Engineer: The surface our binder covers is mostly loops, with exposed prolines, a leucine and several arginines. It belongs to uracil-DNA glycosylase from Mycolicibacterium gilvum, an enzyme that removes uracil from DNA.

The target sequence is: MNARPLSELVDDGWAAALAPVESQVAQMGEFLRAELAAGHRYLPAGPNILRAFTFPLEKVRVLIVGQDPYPTPGHAVGLSFSVAPDVRPLPRSLDNIFKEYRADLGHPAPSNGDLTPWCEQGVMLLNRVLTVRPGTPASHRGKGWEAVTECAIRALVARRQPMVAVLWGRDASTLKPMLEDTAVIESPHPSPLSASRGFFGSKPFSRANELLAQRGAEPVDWRLP

The starting minibinder, 63 residues long, is: MSDDDEHLARLRRMYRRAVASGEYQRYLANKPDADPEKRLEIFEDFADAIADSPLFDEYAADA

Predicted complex (target, then binder):
């Protein structure tokens, strides 16, 4: 990833909010170049790495935090849990998210796994770690992305605007201290290991709208085509 | 077998296989402050982290 200014890569609000960690973003570019030089690849494709930040900072009303990108080539698109419309079968966690979506909201099953319509509604789909080596889950954990995504989350909190944070799994729940008075929905992870142990029935979509309404904010239209 | 027993049996299989392959040790390398009294929880976090990869199928298989 070349050293282009953030203002060319992301929403203007995010470029300003991430200015304190711009050198860390550049350092992650160095890390990724070193991975390529060592014969490794990374996911998602370079133009998608900062994709969550291409939607307006000021419009974010729900934050959903993922751990890292899908490690299977062809899956990761830079938005947590989302895949391109032609991906079949769906990743297991996304399939479980859609089972809860149907049970919670009563909508028909979505026709594909593209979650971009949620992002257009102000749902930020942010992975804590923004890259991964193909086939090796969590391989870029602890390499420096966490400082960037922490800065992003603190910037959301600092807006003092109504927001709901959805934290799936214990790793995501470690973010609670930096969320201050932000409304939080916690549950087990939607993975096939954890979903039947409390993700199913957690109703994150309708509960997010209830919490937004309590804070005077517009509900999210969660419907997917 | 109860749902909790089946869950623990699956976790034990995944643990042995993930240790044998070295993947769990790699994951732990980035958790230096991990509480040794929370081993089950840390391994469940690992299992969630691999859930959408072929490693999950490989480690969780009944065989």
């Amino acid at each position: 990833m070349n050293a282009r200014p953030l203002s060319e890569l992301v929403d203007d609000g995010w470029a300003a909010a991430l200015a304190p960690v711009e050198s860390q973003v550049a350092q992650m570019g160095e890390f990724l170049r070193a991975e390529l030089a060592a014969g490794h690849r990374y996911l998602p494709a370079g133009p998608n790495i900062l994709r969550a930040f291409t939607f307006p900072l000021e419009k974010v009303r729900v934050l959903i935090v993922g751990q890292d990108p899908y490690p299977t080539p062809g899956h990761a698109v830079g938005l947590s849990f989302s895949v391109a419309p032609d991906v079949r079968p769906l990743p297991r966690s996304l399939d479980n998210i859609f089972k809860e979506y149907r049970a919670d909201l009563g909508h028909p099953a979505p026709s594909n796994g593209d979650l971009t319509p949620w992002c257009e509604q102000g749902v930020m789909l942010l992975n804590r770690v923004l890259t991964v080596r193909p086939g090796t889950p969590a391989s870029h954990r602890g390499k420096g992305w966490e400082a960037v995504t922490e800065c992003a989350i603190r910037a959301l909190v600092a807006r003092r605007q109504p927001m709901v944070a959805v934290l799936w799994g214990r790793d995501a729940s470690t973010l609670k201290p930096m969320l201050e008075d932000t409304a939080v929905i916690e549950s087990p992870h939607p993975s096939p290991l954890s979903a039947s142990r409390g993700f199913f029935g957690s109703k994150p979509f309708s509960r997010a709208n209830e919490l937004l309404a309590q804070r005077g904010a517009e509900p999210v239209d969660w419907r997917l085509p | 077998m109860s749902d909790d027993d089946e869950h623990l049996a699956r976790l034990r299989r995944m643990y042995r296989r993930a240790v044998a392959s070295g993947e769990y040790q790699r994951y732990l390398a980035n958790k230096p402050d991990a509480d040794p009294e929370k081993r089950l929880e840390i391994f469940e976090d690992f299992a969630d982290a691999i859930a959408d990869s072929p490693l999950f199928d490989e480690y969780a298989a009944d065989a």

How do they meet?

Analyst: Binder helix 1 lies against target Leu193 and Arg197, and helix 2 against the loop from Thr136 to Arg141. Helix 3 reaches target Arg170 and Ser191, while the following loop and helix 4 meet Arg92, Pro137 and Pro192. Every residue we name above 63 is the target's, and the rest are the binder's. All structures and binding effects here are computed rather than measured. Each candidate is compared with the parent, the best design so far.

Engineer: Do Ile50Leu and Leu55Trp make this a weaker binder?

Analyst: Yes, far weaker in the prediction. Position 50 in helix 3 still rests on target Pro137, but position 55 in helix 4 leaves that proline for Gly135. Elsewhere, binder Asp4 loses its salt bridge to Arg197. The bulky indole may shift the binder, though neither mutation is tested alone.

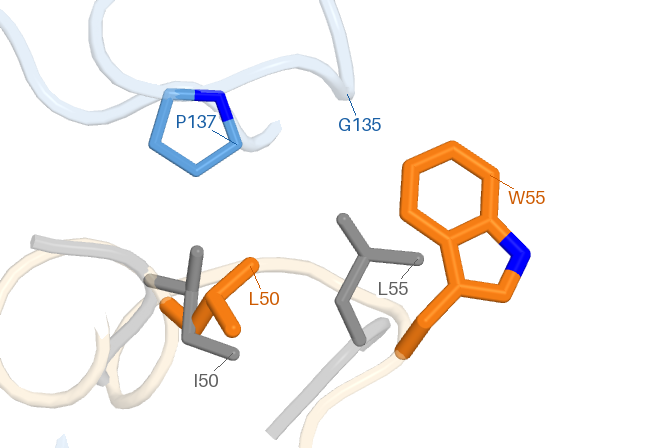
Leu55Trp and Ile50Leu near target Gly135 and Pro137, with old side chains gray, new ones orange and target residues blue. Throughout, dashed lines are the polar contacts of just the one model drawn; a bond that most other predictions lack is treated as absent in the text.

Engineer: Tell me what Ala47Leu, Ile50Val and Leu55Trp do to affinity.

Analyst: They probably lower predicted affinity. Leu47 in helix 3 reaches target Leu193 and Val50 keeps Pro137, but Trp55 finds no lasting partner. Both tryptophan candidates give up the contact between Leu55 and Pro137, suggesting that leucine fits better, although both also alter position 50.

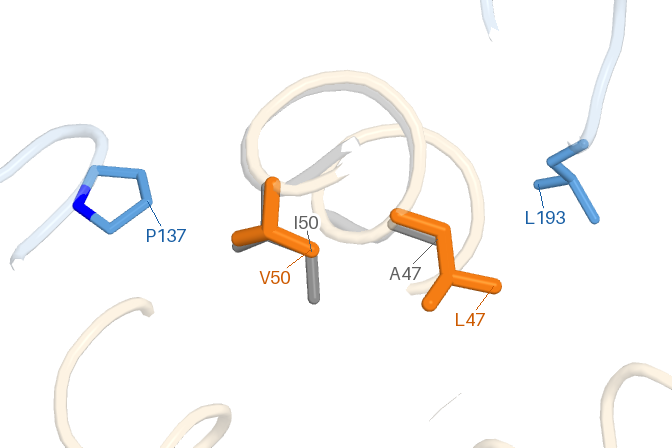
Ile50Val and Ala47Leu with target Pro137 and Leu193.

Engineer: With Ser53Thr, is binding tightened or loosened?

Analyst: Loosened, by the look of the model. This loop serine only grazes the target, whereas threonine settles against Pro71. However, neighboring binder Asp52 loses its packing against Ser93, and Arg10 its hydrogen bond to Pro192. The added methyl may disturb a closely fitted loop.

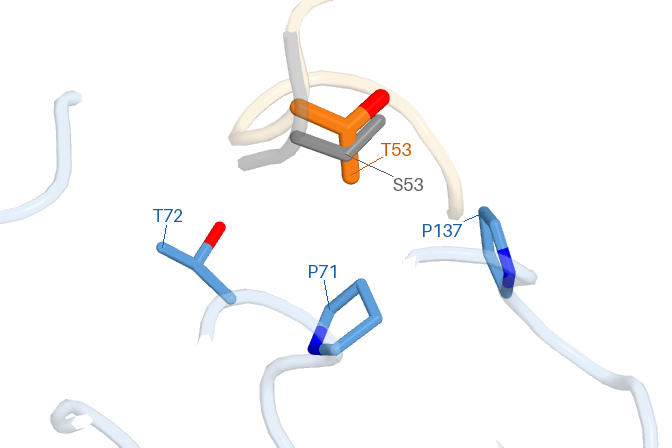
Ser53Thr beside target Pro71, Thr72 and Pro137.

Engineer: Is Arg26Asn with Asp48Leu harmful or helpful?

Analyst: Harmful, according to the prediction. Asp48 in helix 3 hydrogen-bonds to target Ser191 and Ser194. Leucine lies against Gln67 and His189 but has nothing to offer those hydroxyls. In helix 2, the shorter Asn26 lets go of target Thr136, so either loss could matter.

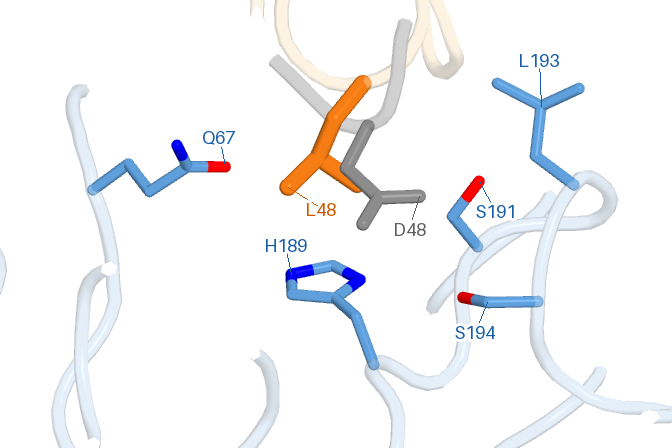
Asp48Leu among target Gln67, His189, Ser191 and Ser194.

Engineer: Do Arg26Gln, Asp45Glu and Asp48Asn impair binding?

Analyst: Yes, modelled binding is impaired. Asn48 keeps the hydrogen bond to target Ser191 but not Ser194, and Gln26 loses Thr136. Position 45 in helix 3 trades its salt bridge with Arg170 for a backbone hydrogen bond with Gln67, and approaches the like-charged Asp171. A carboxylate at 48 may suit the paired serines best, but the three effects cannot be separated.

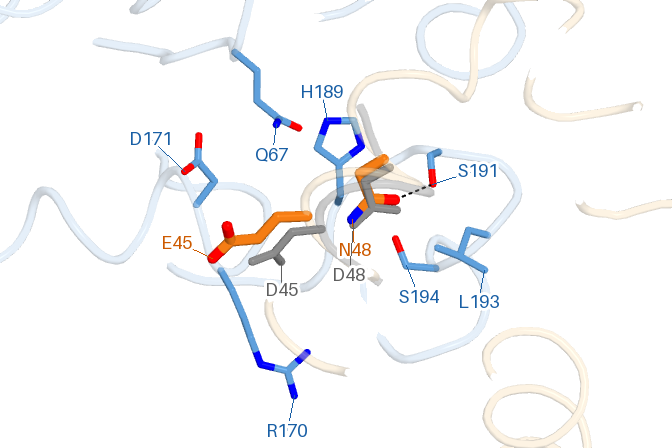
Asp48Asn and Asp45Glu with target Gln67, Arg170, Asp171, Ser191 and Ser194.

Engineer: Does Asp52Asn give the target a stronger partner than the parent?

Analyst: No, a weaker one is predicted. The amide keeps this loop residue's hydrogen bonds to target Arg92 and Ser93 and its packing against Tyr70 and Pro91, losing only the packing against Ser93. Removing a negative charge near Arg92 might cost something in this parent, but the contacts explain little.

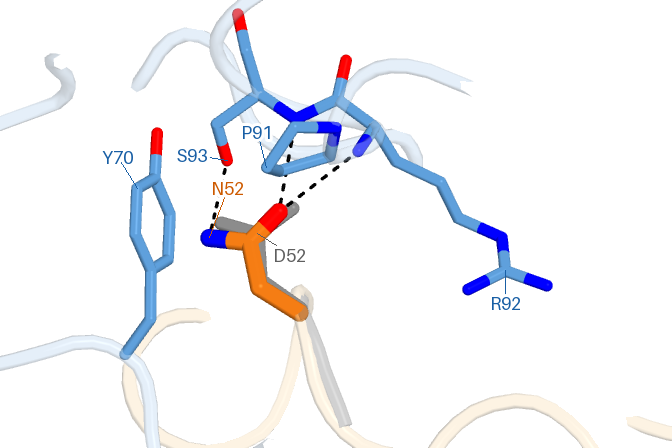
Asp52Asn against target Tyr70, Pro91, Arg92 and Ser93.

Engineer: Does Arg10Ile make the binder weaker?

Analyst: Not weaker; slightly stronger, in fact, as computed. Arg10 in helix 1 hydrogen-bonds to the backbone of target Pro192 and leans on Leu193, which isoleucine only brushes. Binder Ser53 gains contact with Pro71, but the local changes do not explain the small benefit. This candidate replaces the starting design as the parent.

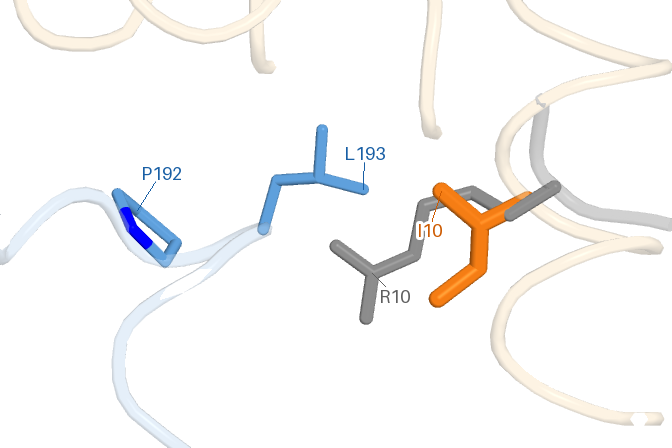
Arg10Ile near target Pro192 and Leu193.

Engineer: What does Arg16Glu do to affinity?

Analyst: It leaves predicted affinity about unchanged. Neither side chain at this helix 1 position holds on to the target, which may be why reversing the charge is tolerated. Binder Glu44 loses its salt bridge to Arg170 without evident cost. The mutation is not kept.

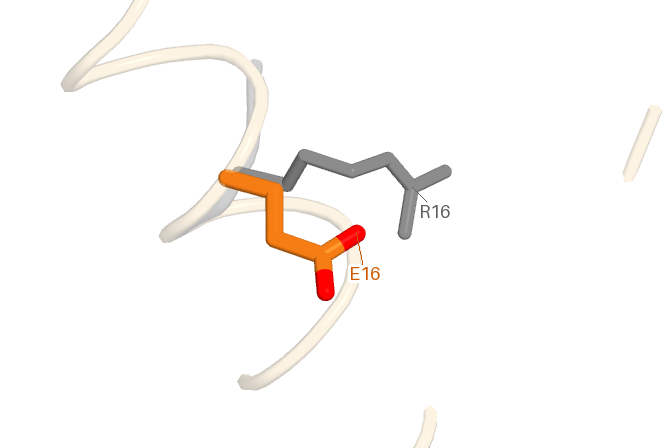
Arg16Glu, with no target residue close enough to be drawn.

Engineer: Does Pro54Thr tighten or loosen binding?

Analyst: Seemingly neither, in the model. Pro54, at the start of helix 4, only skims target Thr72, and threonine has no stable contact. Helix 2 gains hydrogen bonds to target Pro137 and Arg141 while some packing is lost, including binder Phe56 against Leu193. These shifts may cancel, and the parent stays.

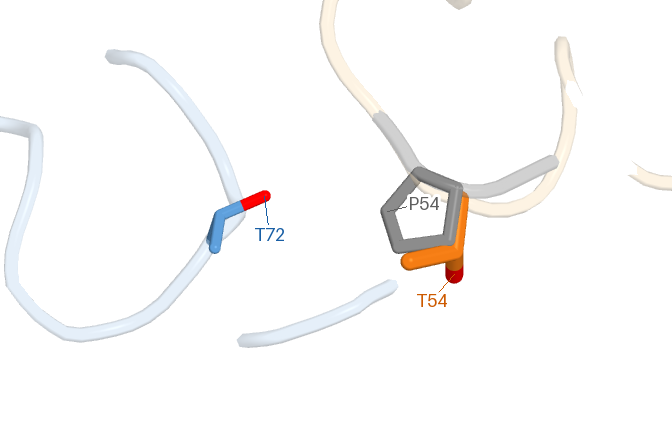
Pro54Thr beside target Thr72.

Engineer: Are His7Glu, Tyr27Phe and Ala49Asn harmful or helpful together?

Analyst: Harmful, the prediction suggests. His7 in helix 1 lies against target Leu193 and Arg197, and glutamate exchanges that for a hydrogen bond to Ser196. Phe27 keeps target Ala138, and Asn49 adds hydrogen bonds to Gln67 and Asp68, but binder Asp4 and Asp45 lose their salt bridges. New polar contacts must pay for displacing water, and these may not make up for the losses.

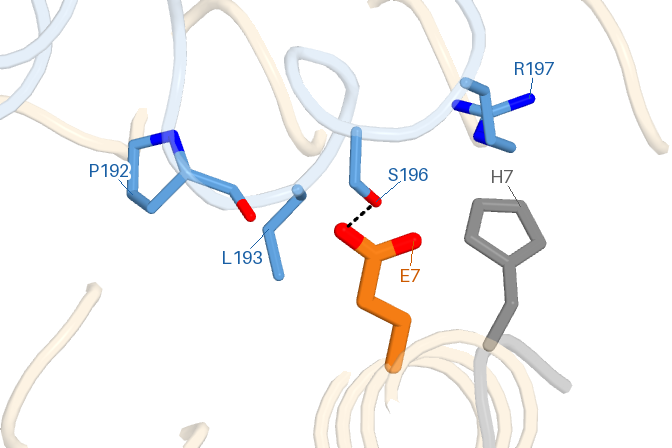
His7Glu with target Pro192, Leu193, Ser196 and Arg197.

Engineer: Do His7Phe, Tyr27Trp and Phe56Tyr impair binding?

Analyst: No, they improve predicted binding, and all three pass into the parent. Phe7 keeps target Leu193 and Arg197 under a more hydrophobic ring. Tyr56 in helix 4 keeps Pro192 and meets Arg92 in place of Leu193, while the backbones of binder Ala51 and Ser53 gain hydrogen bonds to Arg92. Trp27 in helix 2 largely withdraws from Ala138. Better enclosure of Arg92 is a plausible reason, though no single mutation can take the credit.

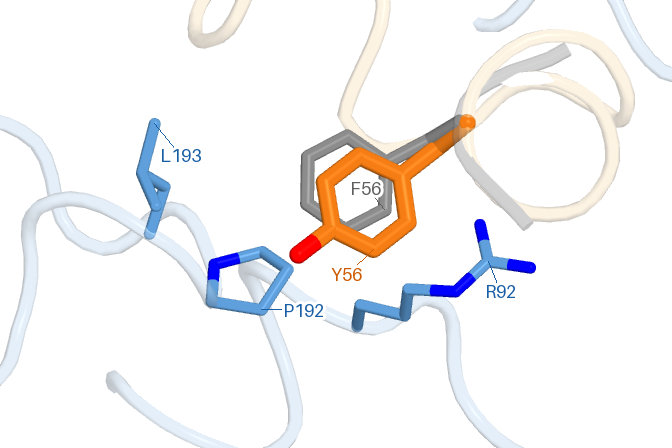
Phe56Tyr with target Arg92, Pro192 and Leu193.

Engineer: Could you check whether Asp5Glu, Ile10Arg and Asp62Gly give the target a stronger partner?

Analyst: They give an equivalent one, as modelled, so the parent stays. Positions 5 and 62 have no lasting target contact before or after, and the restored Arg10 only brushes Pro192. Binder Glu44 takes over from Asp4 in pairing with Arg197. Isoleucine at 10 therefore looks dispensable here.

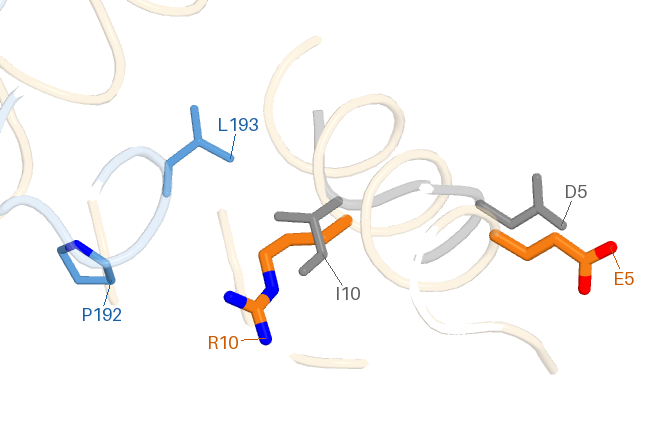
Ile10Arg and Asp5Glu, with target Pro192 and Leu193.

Engineer: I wonder whether Ala34Pro and Phe43Val make the binder weaker.

Analyst: Not weaker; it is predicted to be stronger, and both are carried forward. Neither loop position 34 nor position 43 in helix 3 engages the target before or after, so the contacts offer no explanation. Proline may stiffen the loop, or valine may adjust the binder's own packing, but both ideas are conjecture.

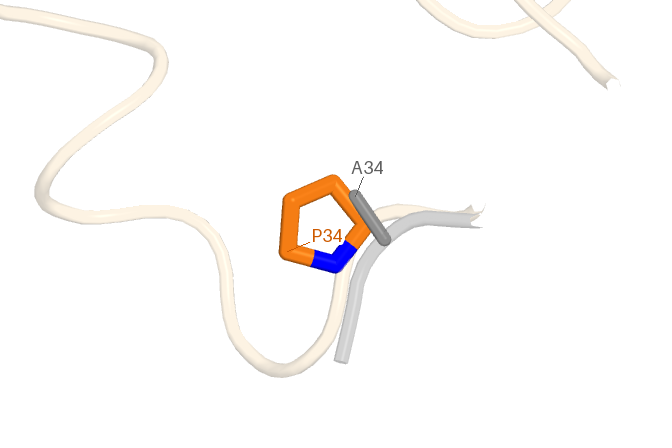
Ala34Pro, with no target residue near enough to appear.

Engineer: Tell me what Asp52Asn does to affinity in this parent.

Analyst: It leaves computed affinity about the same and is not adopted. Asn52 retains all the aspartate's contacts, now including the packing against target Ser93, though binder Ser53 loses Pro71. The same mutation sets the starting design back, so the value of this charge seems to depend on its surroundings.

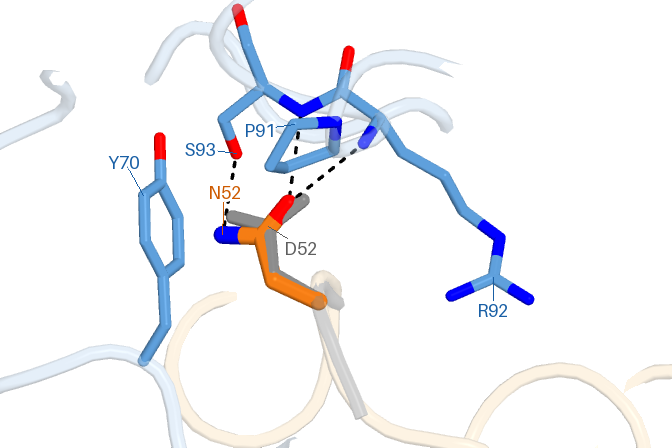
Asp52Asn among target Tyr70, Pro91, Arg92 and Ser93.

Engineer: With Glu41Asp and Ser53Tyr, is binding tightened or loosened?

Analyst: Greatly loosened, by the look of the prediction. Asp41 in helix 3 preserves the contacts with target Arg170. Tyr53 reaches Gly135 but gives up the backbone hydrogen bond to Arg92, and binder Asp4, Lys31 and Glu44 lose their existing salt bridges, with Glu44 turning to Arg197. Together with Ser53Thr, this suggests that position 53 needs to stay small, though Asp41 may contribute.

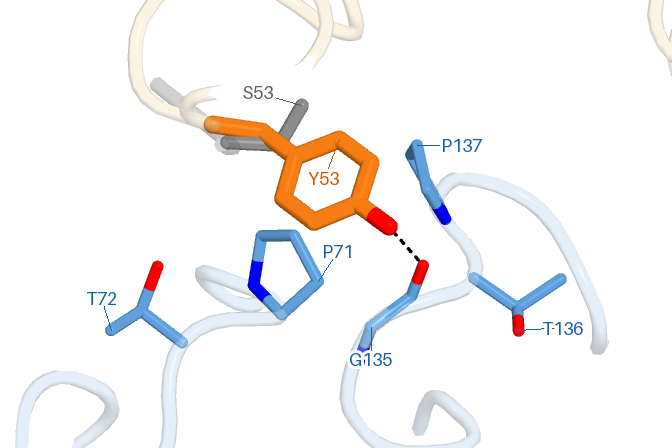
Ser53Tyr near target Pro71, Gly135 and Pro137.

Engineer: Is Asp52Ala with Tyr56Ile harmful or helpful?

Analyst: Very harmful, as predicted. The binder can no longer be placed reliably, so its new contacts are unknown. Alanine cannot make the side-chain hydrogen bonds that aspartate offers target Arg92 and Ser93, and isoleucine lacks the ring that, in this parent, spans Arg92, Pro192 and Leu193. Two neighboring anchors may be lost at once.

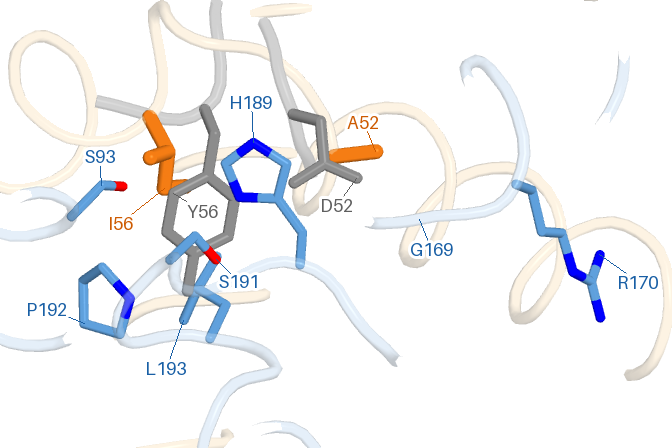
Asp52Ala and Tyr56Ile, with the old binder laid onto the new pose, near target Ser93, Arg170, His189 and Pro192.

Engineer: Does Asp45Glu alone impair binding?

Analyst: No; expected binding is left intact, and the parent stays. The longer side chain swaps its salt bridge from target Arg170 to Arg141, remaining near Asp171. One arginine seems to substitute for the other. That hints that positions 26 and 48 matter more in the earlier candidate containing Asp45Glu, although its parent differs.

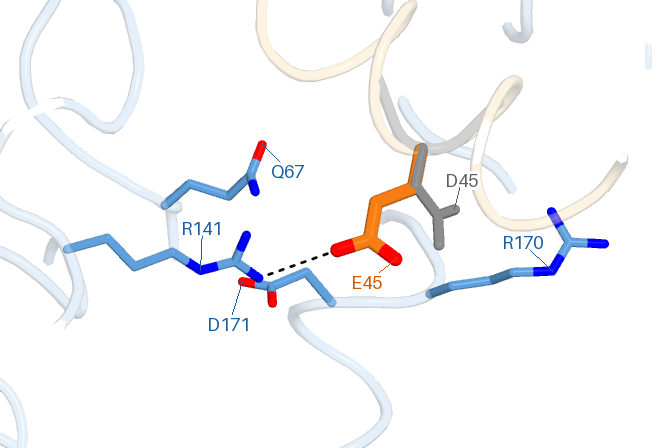
Asp45Glu with target Gln67, Arg141, Arg170 and Asp171.

Engineer: Do Arg26Leu and Tyr56Leu give the target a stronger partner than the parent?

Analyst: No, a far weaker one in the model. Leu26 loses the arginine's contact with target Thr136 and its hydrogen bond to the Pro137 backbone. Leu56 keeps Pro192 but reaches neither Arg92 nor Leu193, and helix 3 loses some of its bonds to Arg170. Leucine may be too short at either position.

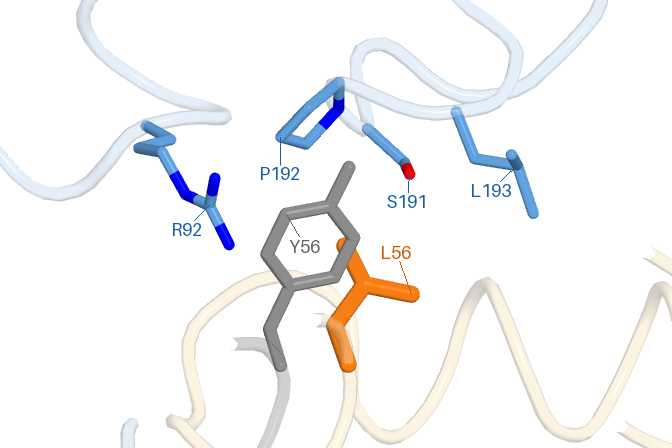
Tyr56Leu with target Arg92, Ser191, Pro192 and Leu193.

Engineer: Which design comes out best overall?

Analyst: The one carrying His7Phe, Arg10Ile, Tyr27Trp, Ala34Pro, Phe43Val and Phe56Tyr. It is predicted to bind far better than the start, with a confidently modelled interface.

Its sequence is: MSDDDEFLAILRRMYRRAVASGEYQRWLANKPDPDPEKRLEIVEDFADAIADSPLYDEYAADA

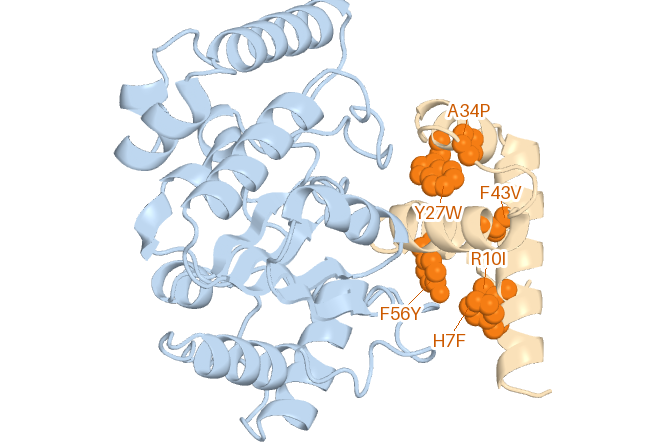
The whole final complex, with the target pale blue, the binder pale orange and side chains that differ from the start as orange spheres.

Engineer: So what does this target want from a binder?

Analyst: The predictions favor hydrophobic cover for target Pro192 and Leu193, with aromatic rings at binder positions 7 and 56, and aliphatic side chains such as Ile50 and Leu55 against Pro137. They favor short polar anchors in the middle: Asp48 for target Ser191 and Ser194, and Asp52 for Arg92 and Ser93, where asparagine serves in the final design but not the starting one. Around these, binder Arg26 reaches the Thr136 loop, and acidic residues at 4, 44, 45 and 57 meet target arginines, with some freedom in the pairing.

They argue against enlarging Ser53 and, on the evidence of combined mutations only, against tryptophan at 55, glutamate at 7, shorter side chains at 26 and aliphatic ones at 48, 52 or 56. Positions away from the interface can also help, but the predictions give little reward for new contacts that come at the expense of these anchors.